# A minibinder against the helical face of sigma-24

The site on RNA polymerase subunit sigma-24 from Bacillota poses a mixed chemical problem. Nonpolar side chains and exposed glycines lie close to carboxylates, so a binder must cover greasy surface without stranding charged groups away from water.

Target sequence: MDYKHEQLVDMDVPMAKNGDGEAFGRLIHKNKHSMYRIAKSILKNEYDAEDAIGAAILHAYAKIYSLRKNENFSHWLLKILINECYAIIRKRTKEIYTSEFIAAQGTYEDKHNDDELTNSLNYLEDDQKIVVILFYYEDMSLKDISKTLHVPEGTVKSRLYRAKGKLRDILGNSI

Starting 70-residue binder: MSELKKAIKFFKELVELLASVSPKGLSKRLLKTLKEIAKERLKNLNKEDRDEILRELFKIARKVFKGKKK

Here is the predicted structure of the unmutated complex.
Amino acid sequence: MDYKHEQLVDMDVPMAKNGDGEAFGRLIHKNKHSMYRIAKSILKNEYDAEDAIGAAILHAYAKIYSLRKNENFSHWLLKILINECYAIIRKRTKEIYTSEFIAAQGTYEDKHNDDELTNSLNYLEDDQKIVVILFYYEDMSLKDISKTLHVPEGTVKSRLYRAKGKLRDILGNSI
Amino acid sequence: MSELKKAIKFFKELVELLASVSPKGLSKRLLKTLKEIAKERLKNLNKEDRDEILRELFKIARKVFKGKKK
């Protein structure tokens, strides 16, 4: 896993860094499903998820010239997205002192026609769900997940372990 | 000249990308961020020319999102 994904080079990356908007657009389109999956897992409603994705696109556009040659574009983009998602949460947490937390009212079931495993992720705690997504769907190493989420690597491992146990209970099979 | 034409093309492409992920429109936050990016791309112009070009760019943005709402 770690060995393999570090060798991927997307030729659209150097073109986008040089101002090629079509290359940048292709890079974003390749990652749209990943971005939606992550944003929805963190933010609980469609409007906030779309807003975070839009903000991530704009910040990626502004920062892509600074992307290092050995960095994986998809993981870099998703880190920007996760930071935008957490910025929205921090703003909403600050508002809790003066009003009800709106995310609880905006909670919805994922209505996409996803496979059985993806639907089962909705039963995980939020901190478990994002780790499963980054590890299994985005092929991120434990080290990269730790850096992206700003949590110790041991915490990432324990969250994956507990998530696997819950998924096993839900699906009735060993995972 | 070529640089200005590139900036306008890139801005239009960026707005179209935003419309593809947020078809219901731009939030105030996204609009503010888009304005900041556009201002940075046009920073070498005098204020009057920059403001005129910004107005034209945001007319394009409104048209793209208005079409998406339909």
């Amino acid at each position: 896993m770690d060995y393999k994904h570090e060798q991927l080079v997307d030729m659209d990356v150097p073109m986008a860094k040089n101002g090629d908007g079509e290359a940048f657009g292709r890079l974003i389109h390749k990652n749209k499903h990943s971005m939606y999956r992550i944003a929805k897992s963190i933010l609980k409603n469609e409007y906030d998820a779309e807003d975070a994705i839009g903000a991530a696109i704009l910040h990626a556009y502004a920062k892509i010239y600074s992307l290092r040659k050995n960095e994986n574009f998809s993981h870099w983009l998703l880190k920007i997205l996760i930071n935008e998602c957490y910025a929205i949460i921090r703003k909403r947490t600050k508002e809790i002192y003066t009003s009800e937390f709106i995310a609880a009212q905006g909670t919805y079931e994922d209505k996409h026609n996803d496979d059985e495993l993806t639907n089962s992720l909705n039963y995980l705690e939020d901190d478990q769900k994002i780790v499963v997504i980054l590890f299994y769907y985005e092929d991120m190493s434990l080290k990269d997940i730790s850096k992206t989420l700003h949590v110790p690597e041991g915490t990432v491992k324990s969250r994956l372990y507990r998530a696997k146990g819950k998924l096993r209970d839900i699906l009735g099979n060993s995972i | 000249m070529s640089e200005l034409k590139k900036a306008i093309k890139f801005f239009k492409e960026l707005v179209e990308l935003l419309a593809s992920v947020s078809p219901k429109g731009l939030s105030k936050r996204l609009l503010k961020t888009l304005k900041e990016i556009a201002k940075e791309r046009l920073k070498n112009l005098n204020k009057e020319d920059r403001d005129e070009i910004l107005r034209e760019l945001f007319k394009i943005a409104r048209k793209v999102f208005k079409g998406k709402k339909k």

All structures and binding outcomes here are computed, not measured. Each trial mutates the baseline, the best design so far. Target residues are labelled as such, and all others are the binder's.

## Helix 2 and its neighbours

Trial 1 is E13S/S20N/L30Q. E13 rests on target G21 near the like-charged E22, S20 grazes target K32 and Y36, and L30 covers target D51, G54, A55 and L58. Carrying these mutations, the binder is predicted to be greatly impaired. Q30 keeps only target L58, S13 and N20 contribute little, and R41 loses its hydrogen bond to target Y61. Thinner contact across both helices may be responsible.

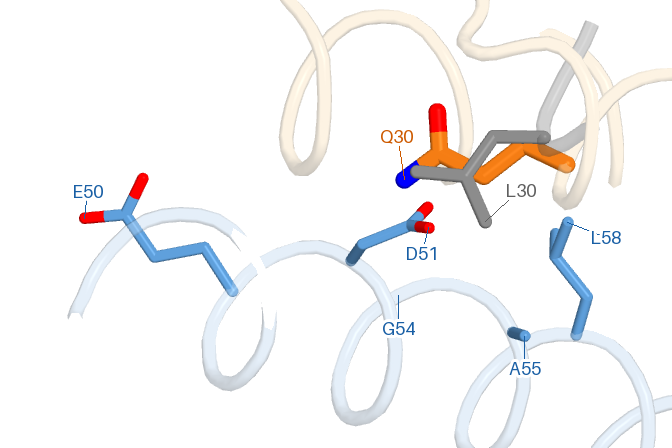
L30Q beside target D51, G54, A55 and L58, with the old side chain gray, the new one orange and target residues blue. In every panel, a dashed line is a polar contact in that particular model; the discussion ignores those that don't recur across predictions.

Trial 2 changes the same leucine alone, with L30F. Assessed against the baseline, it is predicted to underperform badly. No reliable bound arrangement emerges. A rigid ring is probably too bulky against the target helix at G54 and A55.

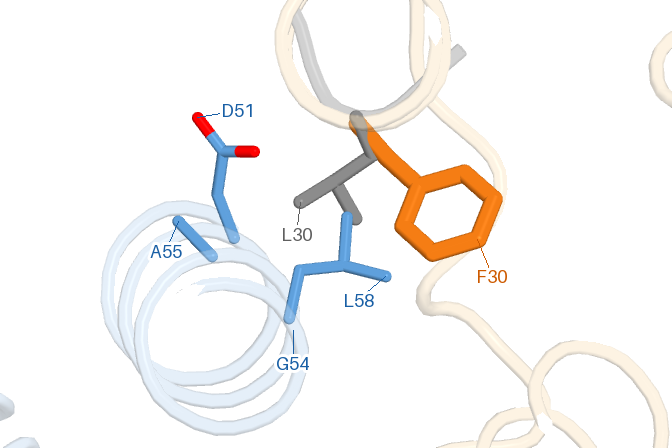
L30F with target D51, G54, A55 and L58.

Trial 3 is F10L/S22M/I37K. F10 lies over target G19, D20, G21 and Y61, S22 skims target E50, and I37 meets target L58 and Y61. The computed verdict is an impaired binder. M22 settles against target E50, but L10 keeps only target Y61, K37 only target L58, and R29 loses its salt bridge to target E84. These losses plausibly outweigh the gains around the loop.

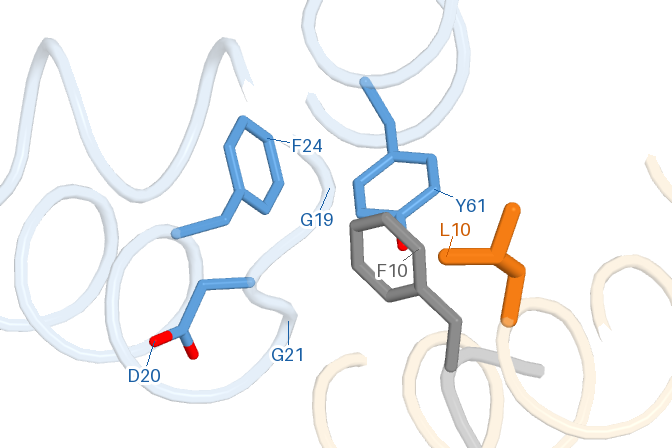
F10L with target G19, D20, G21 and Y61.

Trial 4, S27K, replaces a loop serine that hydrogen-bonds to target D51. The binder bearing it falls far below the baseline in predicted binding. Its placement becomes uncertain. Although lysine complements the charge, it is probably too long to reproduce serine's close hydrogen bond.

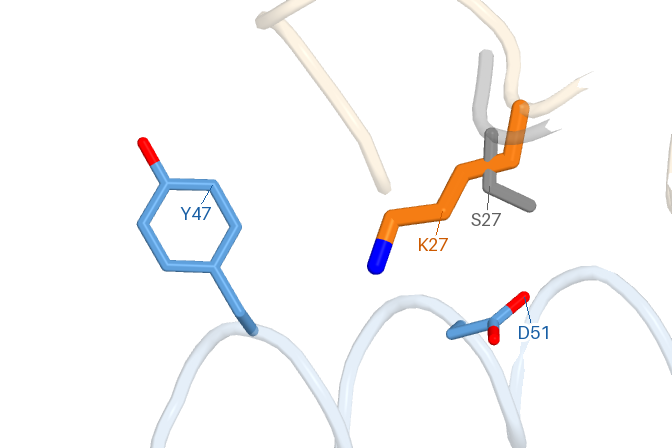
S27K with target Y47 and D51.

Trial 5 is L17V/L30Y/L34F. L17 contacts target F24 and I28, L30 covers the patch around target G54, and L34 touches target L58. With these in place, predicted binding falls steeply. V17 trades target F24 for I57, Y30 loses target G54, and F34 keeps target L58. The S27 side chain no longer bonds to target D51, though its backbone does. As with L30F, a ring at 30 is a likely contributor.

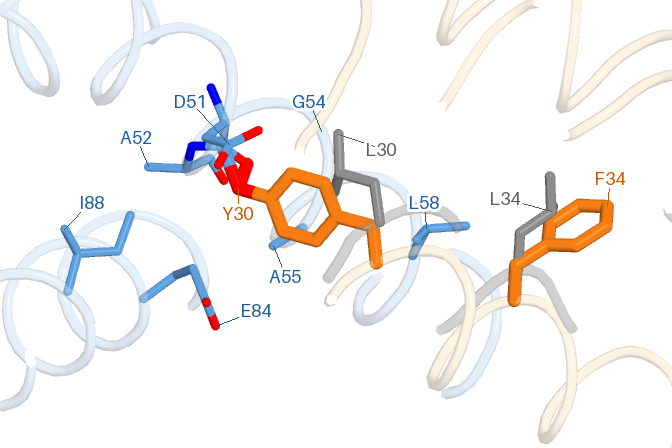
L30Y and L34F with target D51, G54, A55 and L58.

## The nonpolar surface around target L58 and Y61

Trial 6 is F10L/L14D/R41Q. All three original residues meet target Y61, R41 through a hydrogen bond, and L14 also touches target L58. Carrying this set, the binder is expected to be severely impaired. The model cannot place it with confidence. Burying aspartate against nonpolar side chains is a plausible cost, though it is not tested alone.

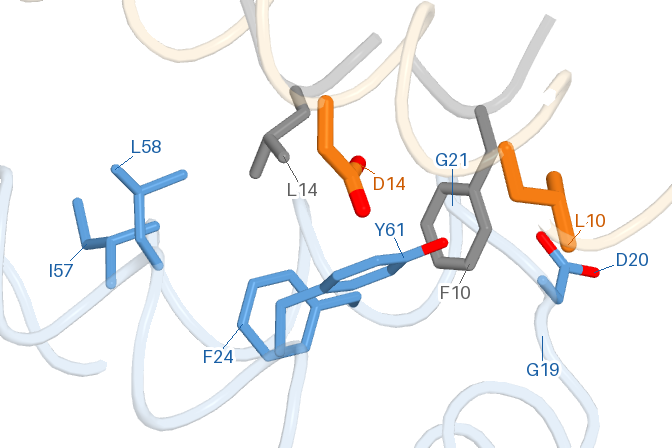
F10L and L14D with target G19, G21, L58 and Y61.

Trial 7, S20T/L30F/I37E, alters the light S20 contact with target K32 and Y36, and both L30 and I37 beside target L58. On assessment, it underperforms by a wide predicted margin. No dependable complex appears. L30F does this by itself, so little can be learned about the other two mutations.

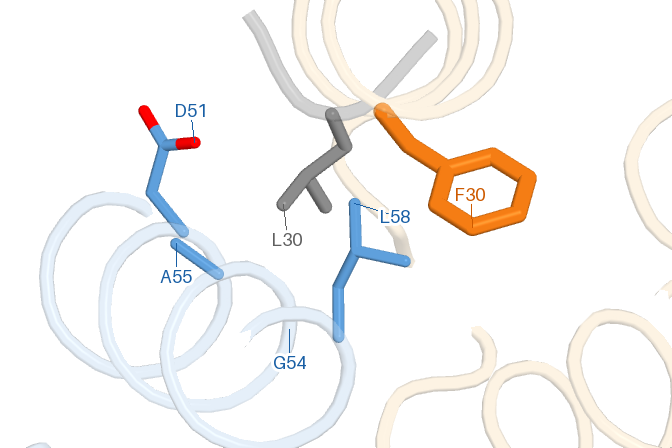
L30F with target D51, G54, A55 and L58.

Trial 8 is T33M, at a helix 2 threonine that touches only target L58. The computed verdict is an improved binder. M33 keeps that contact and reaches target A55 and H59. Its longer, flexible side chain probably covers surface that threonine leaves open. T33M joins the baseline.

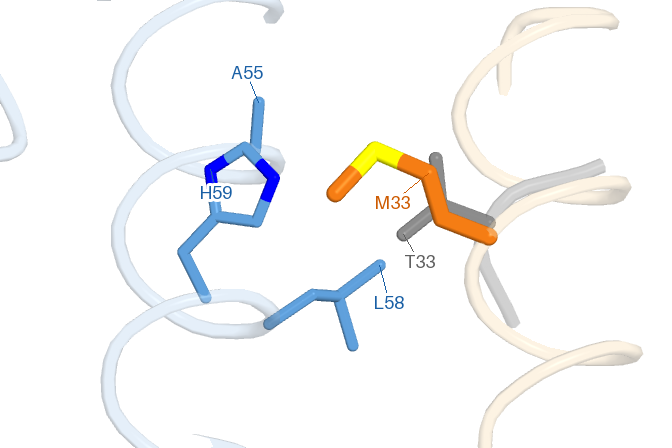
T33M with target A55, L58 and H59.

## Helix 1 and the acidic patch around target D51

Trial 9 is E13R/L18Y/P23A. E13 sits on target G21 near E22, L18 meets target G54, I57 and L58, and P23 brushes target E50. The binder bearing them is predicted to perform far below the baseline. Its position on the target is unresolved. Crowding by Y18 could outweigh any attraction between R13 and target E22, but no contacts confirm this.

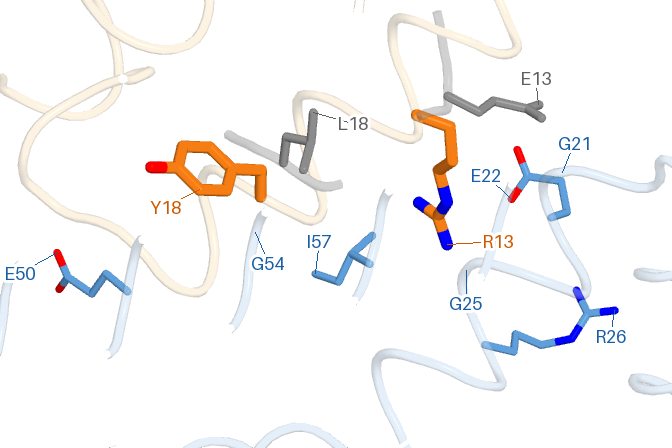
E13R and L18Y with target G21, E22, G54 and I57.

Trial 10 is F10Y/E13D/S27A. F10 now touches target G21 and Y61, E13 also rests on target G21, and S27 bonds to target D51. With these in place, predicted binding falls. Y10 keeps only target Y61, D13 makes glancing contact, and A27 has no hydroxyl to offer. L30 also leaves target D51. The missing hydrogen bond and looser fit may both matter.

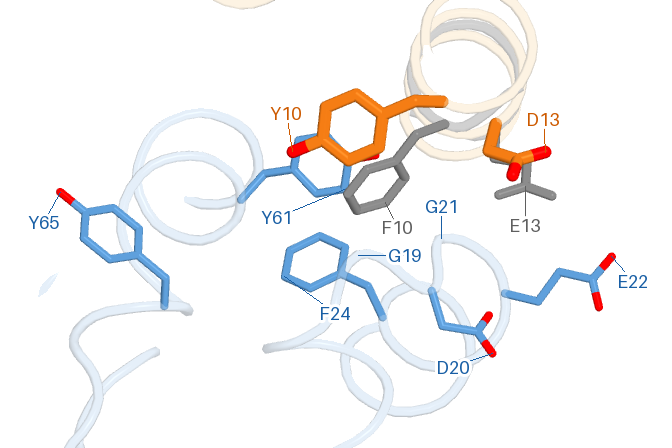
F10Y and E13D with target G21, E22 and Y61.

Trial 11 is F10L/R29I/I37L. F10 meets target G21 and Y61, R29 forms salt bridges with target D51 and E84, and I37 contacts target L58 and Y61. Carrying these, the binder is impaired in modelled binding. L37 preserves both contacts, but L10 only skims the surface and I29 has no stable partner. The lost salt bridges are a likely cost.

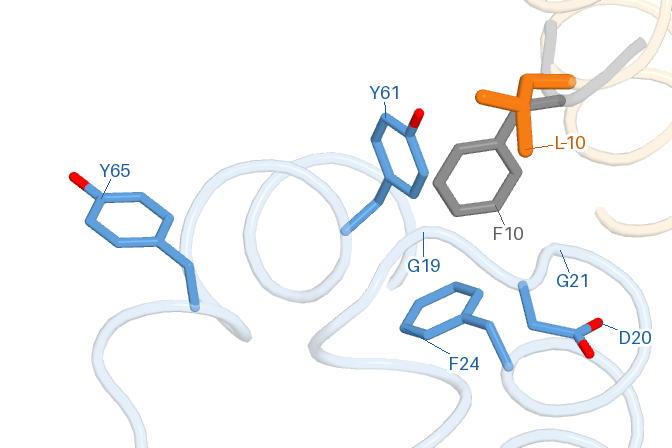
F10L with target G19, G21 and Y61.

Trial 12 is F10R/K24G/L30N. F10 lies against target G21 and Y61, K24 has no lasting contact, and L30 covers target D51, G54 and A55. Assessed together, the mutations are predicted to outperform the baseline. R10 hydrogen-bonds to the target G19 backbone, and G24 grazes target E50. N30 bonds to both the backbone and side chain of target D51 while touching A55 and L58. Asparagine is close to leucine in size, and its amide may suit this partly polar spot where the longer glutamine of trial 1 makes no such bonds. The credit cannot be divided, and all three carry forward.

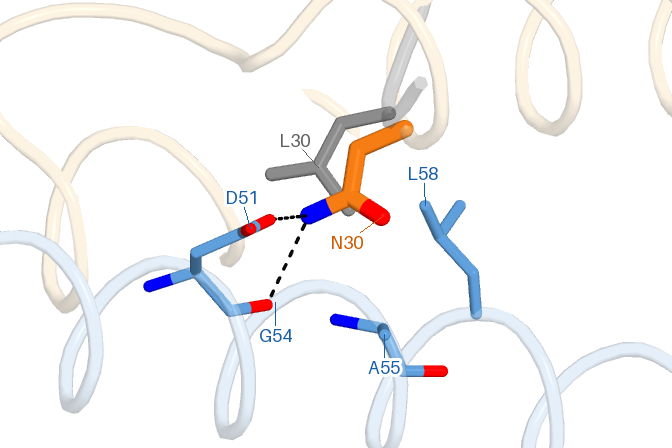
L30N with target D51, G54, A55 and L58.

## The length of helix 1 and the adjoining loop

Trial 13 is R10N/V21M/I37V. R10 bonds to the target G19 backbone, and I37 meets target L58, Y61 and A62. V21 contacts target K32, I53 and I57, and its backbone bonds to target Y36. The computed verdict is an equivalent binder. N10 bonds to the backbones of target G19 and G21, and M21 adds packing against target Y36, but V37 keeps only target Y61. Gains and losses may cancel, and the baseline stands.

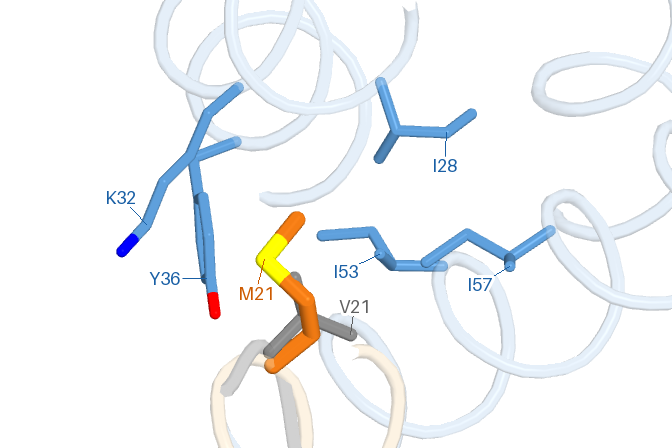
V21M with target K32, Y36, I53 and I57.

Trial 14, E13G, removes the side chain lying on target G21 near E22. The binder bearing it is expected to underperform the baseline. G13 makes no sustained contact, and L14 slips off target L58. Lost packing and glycine's poor helix propensity probably cost more than relieving the charge repulsion gains.

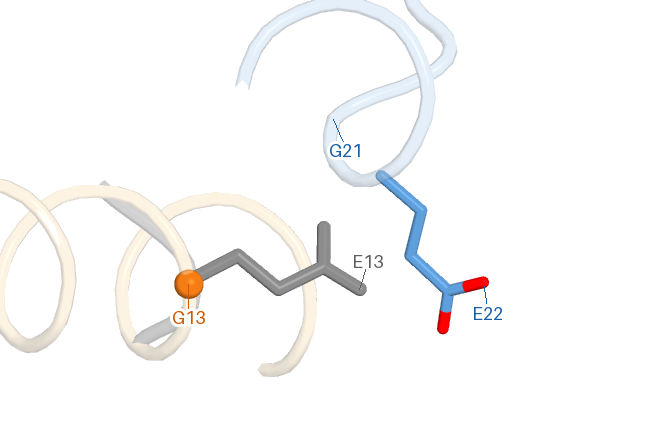
E13G with target G21 and E22.

Trial 15 is R10Y/L14N/L17M. R10 bonds to target G19, L14 meets target L58 and Y61, and L17 spans target F24, G25, I28, H29 and I57. With these in place, predicted binding falls. Y10 keeps the backbone bond, while N14 hydrogen-bonds to target Y61 but leaves L58. M17 shifts toward target G21 and Y61, losing I28, H29 and I57. Helix 1 appears to reseat less favorably.

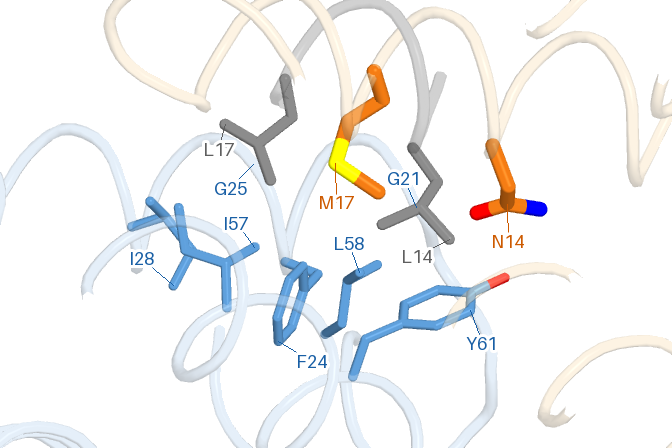
L17M and L14N with target F24, I28, L58 and Y61.

Trial 16 is V21M/S22L/K63E. V21 contacts target K32, I53 and I57, S22 grazes target E50, and K63 on helix 3 has no steady partner. Carrying these, the binder is improved in predicted binding. M21 gains target I28 and H29, giving up I53, while L22 covers target E50, I53 and G54. S20 now hydrogen-bonds to target H29, and the G24 backbone to target E50. E63 stays off the interface. Fuller packing at the turn is a likely reason, though no mutation is isolated. All three are kept.

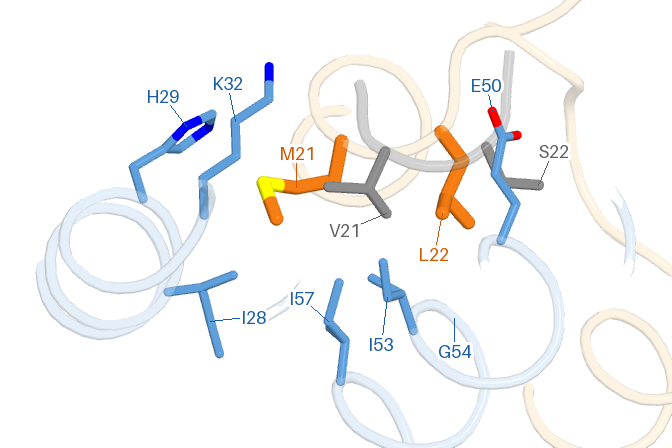
V21M and S22L with target I28, H29, E50, I53 and G54.

## What this target wants

The best design is F10R/V21M/S22L/K24G/L30N/T33M/K63E relative to the start. It is predicted to bind far better, with a confidently modelled interface.

Final sequence: MSELKKAIKRFKELVELLASMLPGGLSKRNLKMLKEIAKERLKNLNKEDRDEILRELFKIAREVFKGKKK

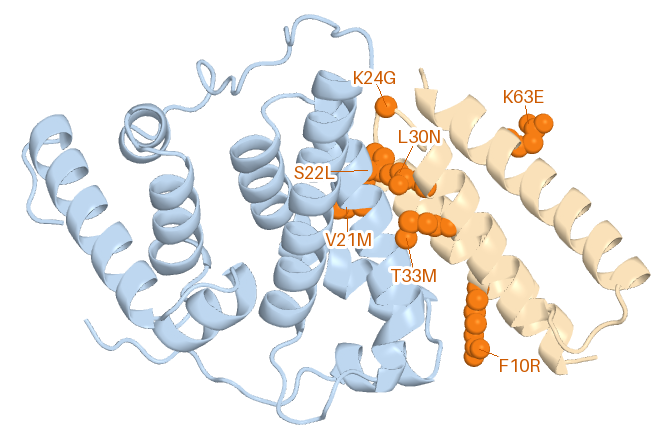
The final complex, with the target pale blue, the binder pale orange and side chains that differ from the start as orange spheres.

The predictions favor a nonpolar core of L14, L17, L18, M33, L34 and I37 over target F24, I28, A55, I57, L58 and Y61, extended by M21 and L22 at the turn. Methionine at 33 is the only gain traced to a single mutation.

Around that core, they favor well-fitted polar groups. Target D51 takes a short hydroxyl at 27, a compact amide at 30 and a salt bridge from R29, which also pairs with target E84. Position 10 suits a donor to the target backbone near G19, and E13 earns its place against target G21 despite the nearby like charge.

The predictions argue against an aromatic ring at 30, lysine at 27 and glycine at 13. Less certainly, since these appear only in combinations, they disfavor polar residues at 14, charges at 37, tyrosine at 18 and removal of the arginine at 29.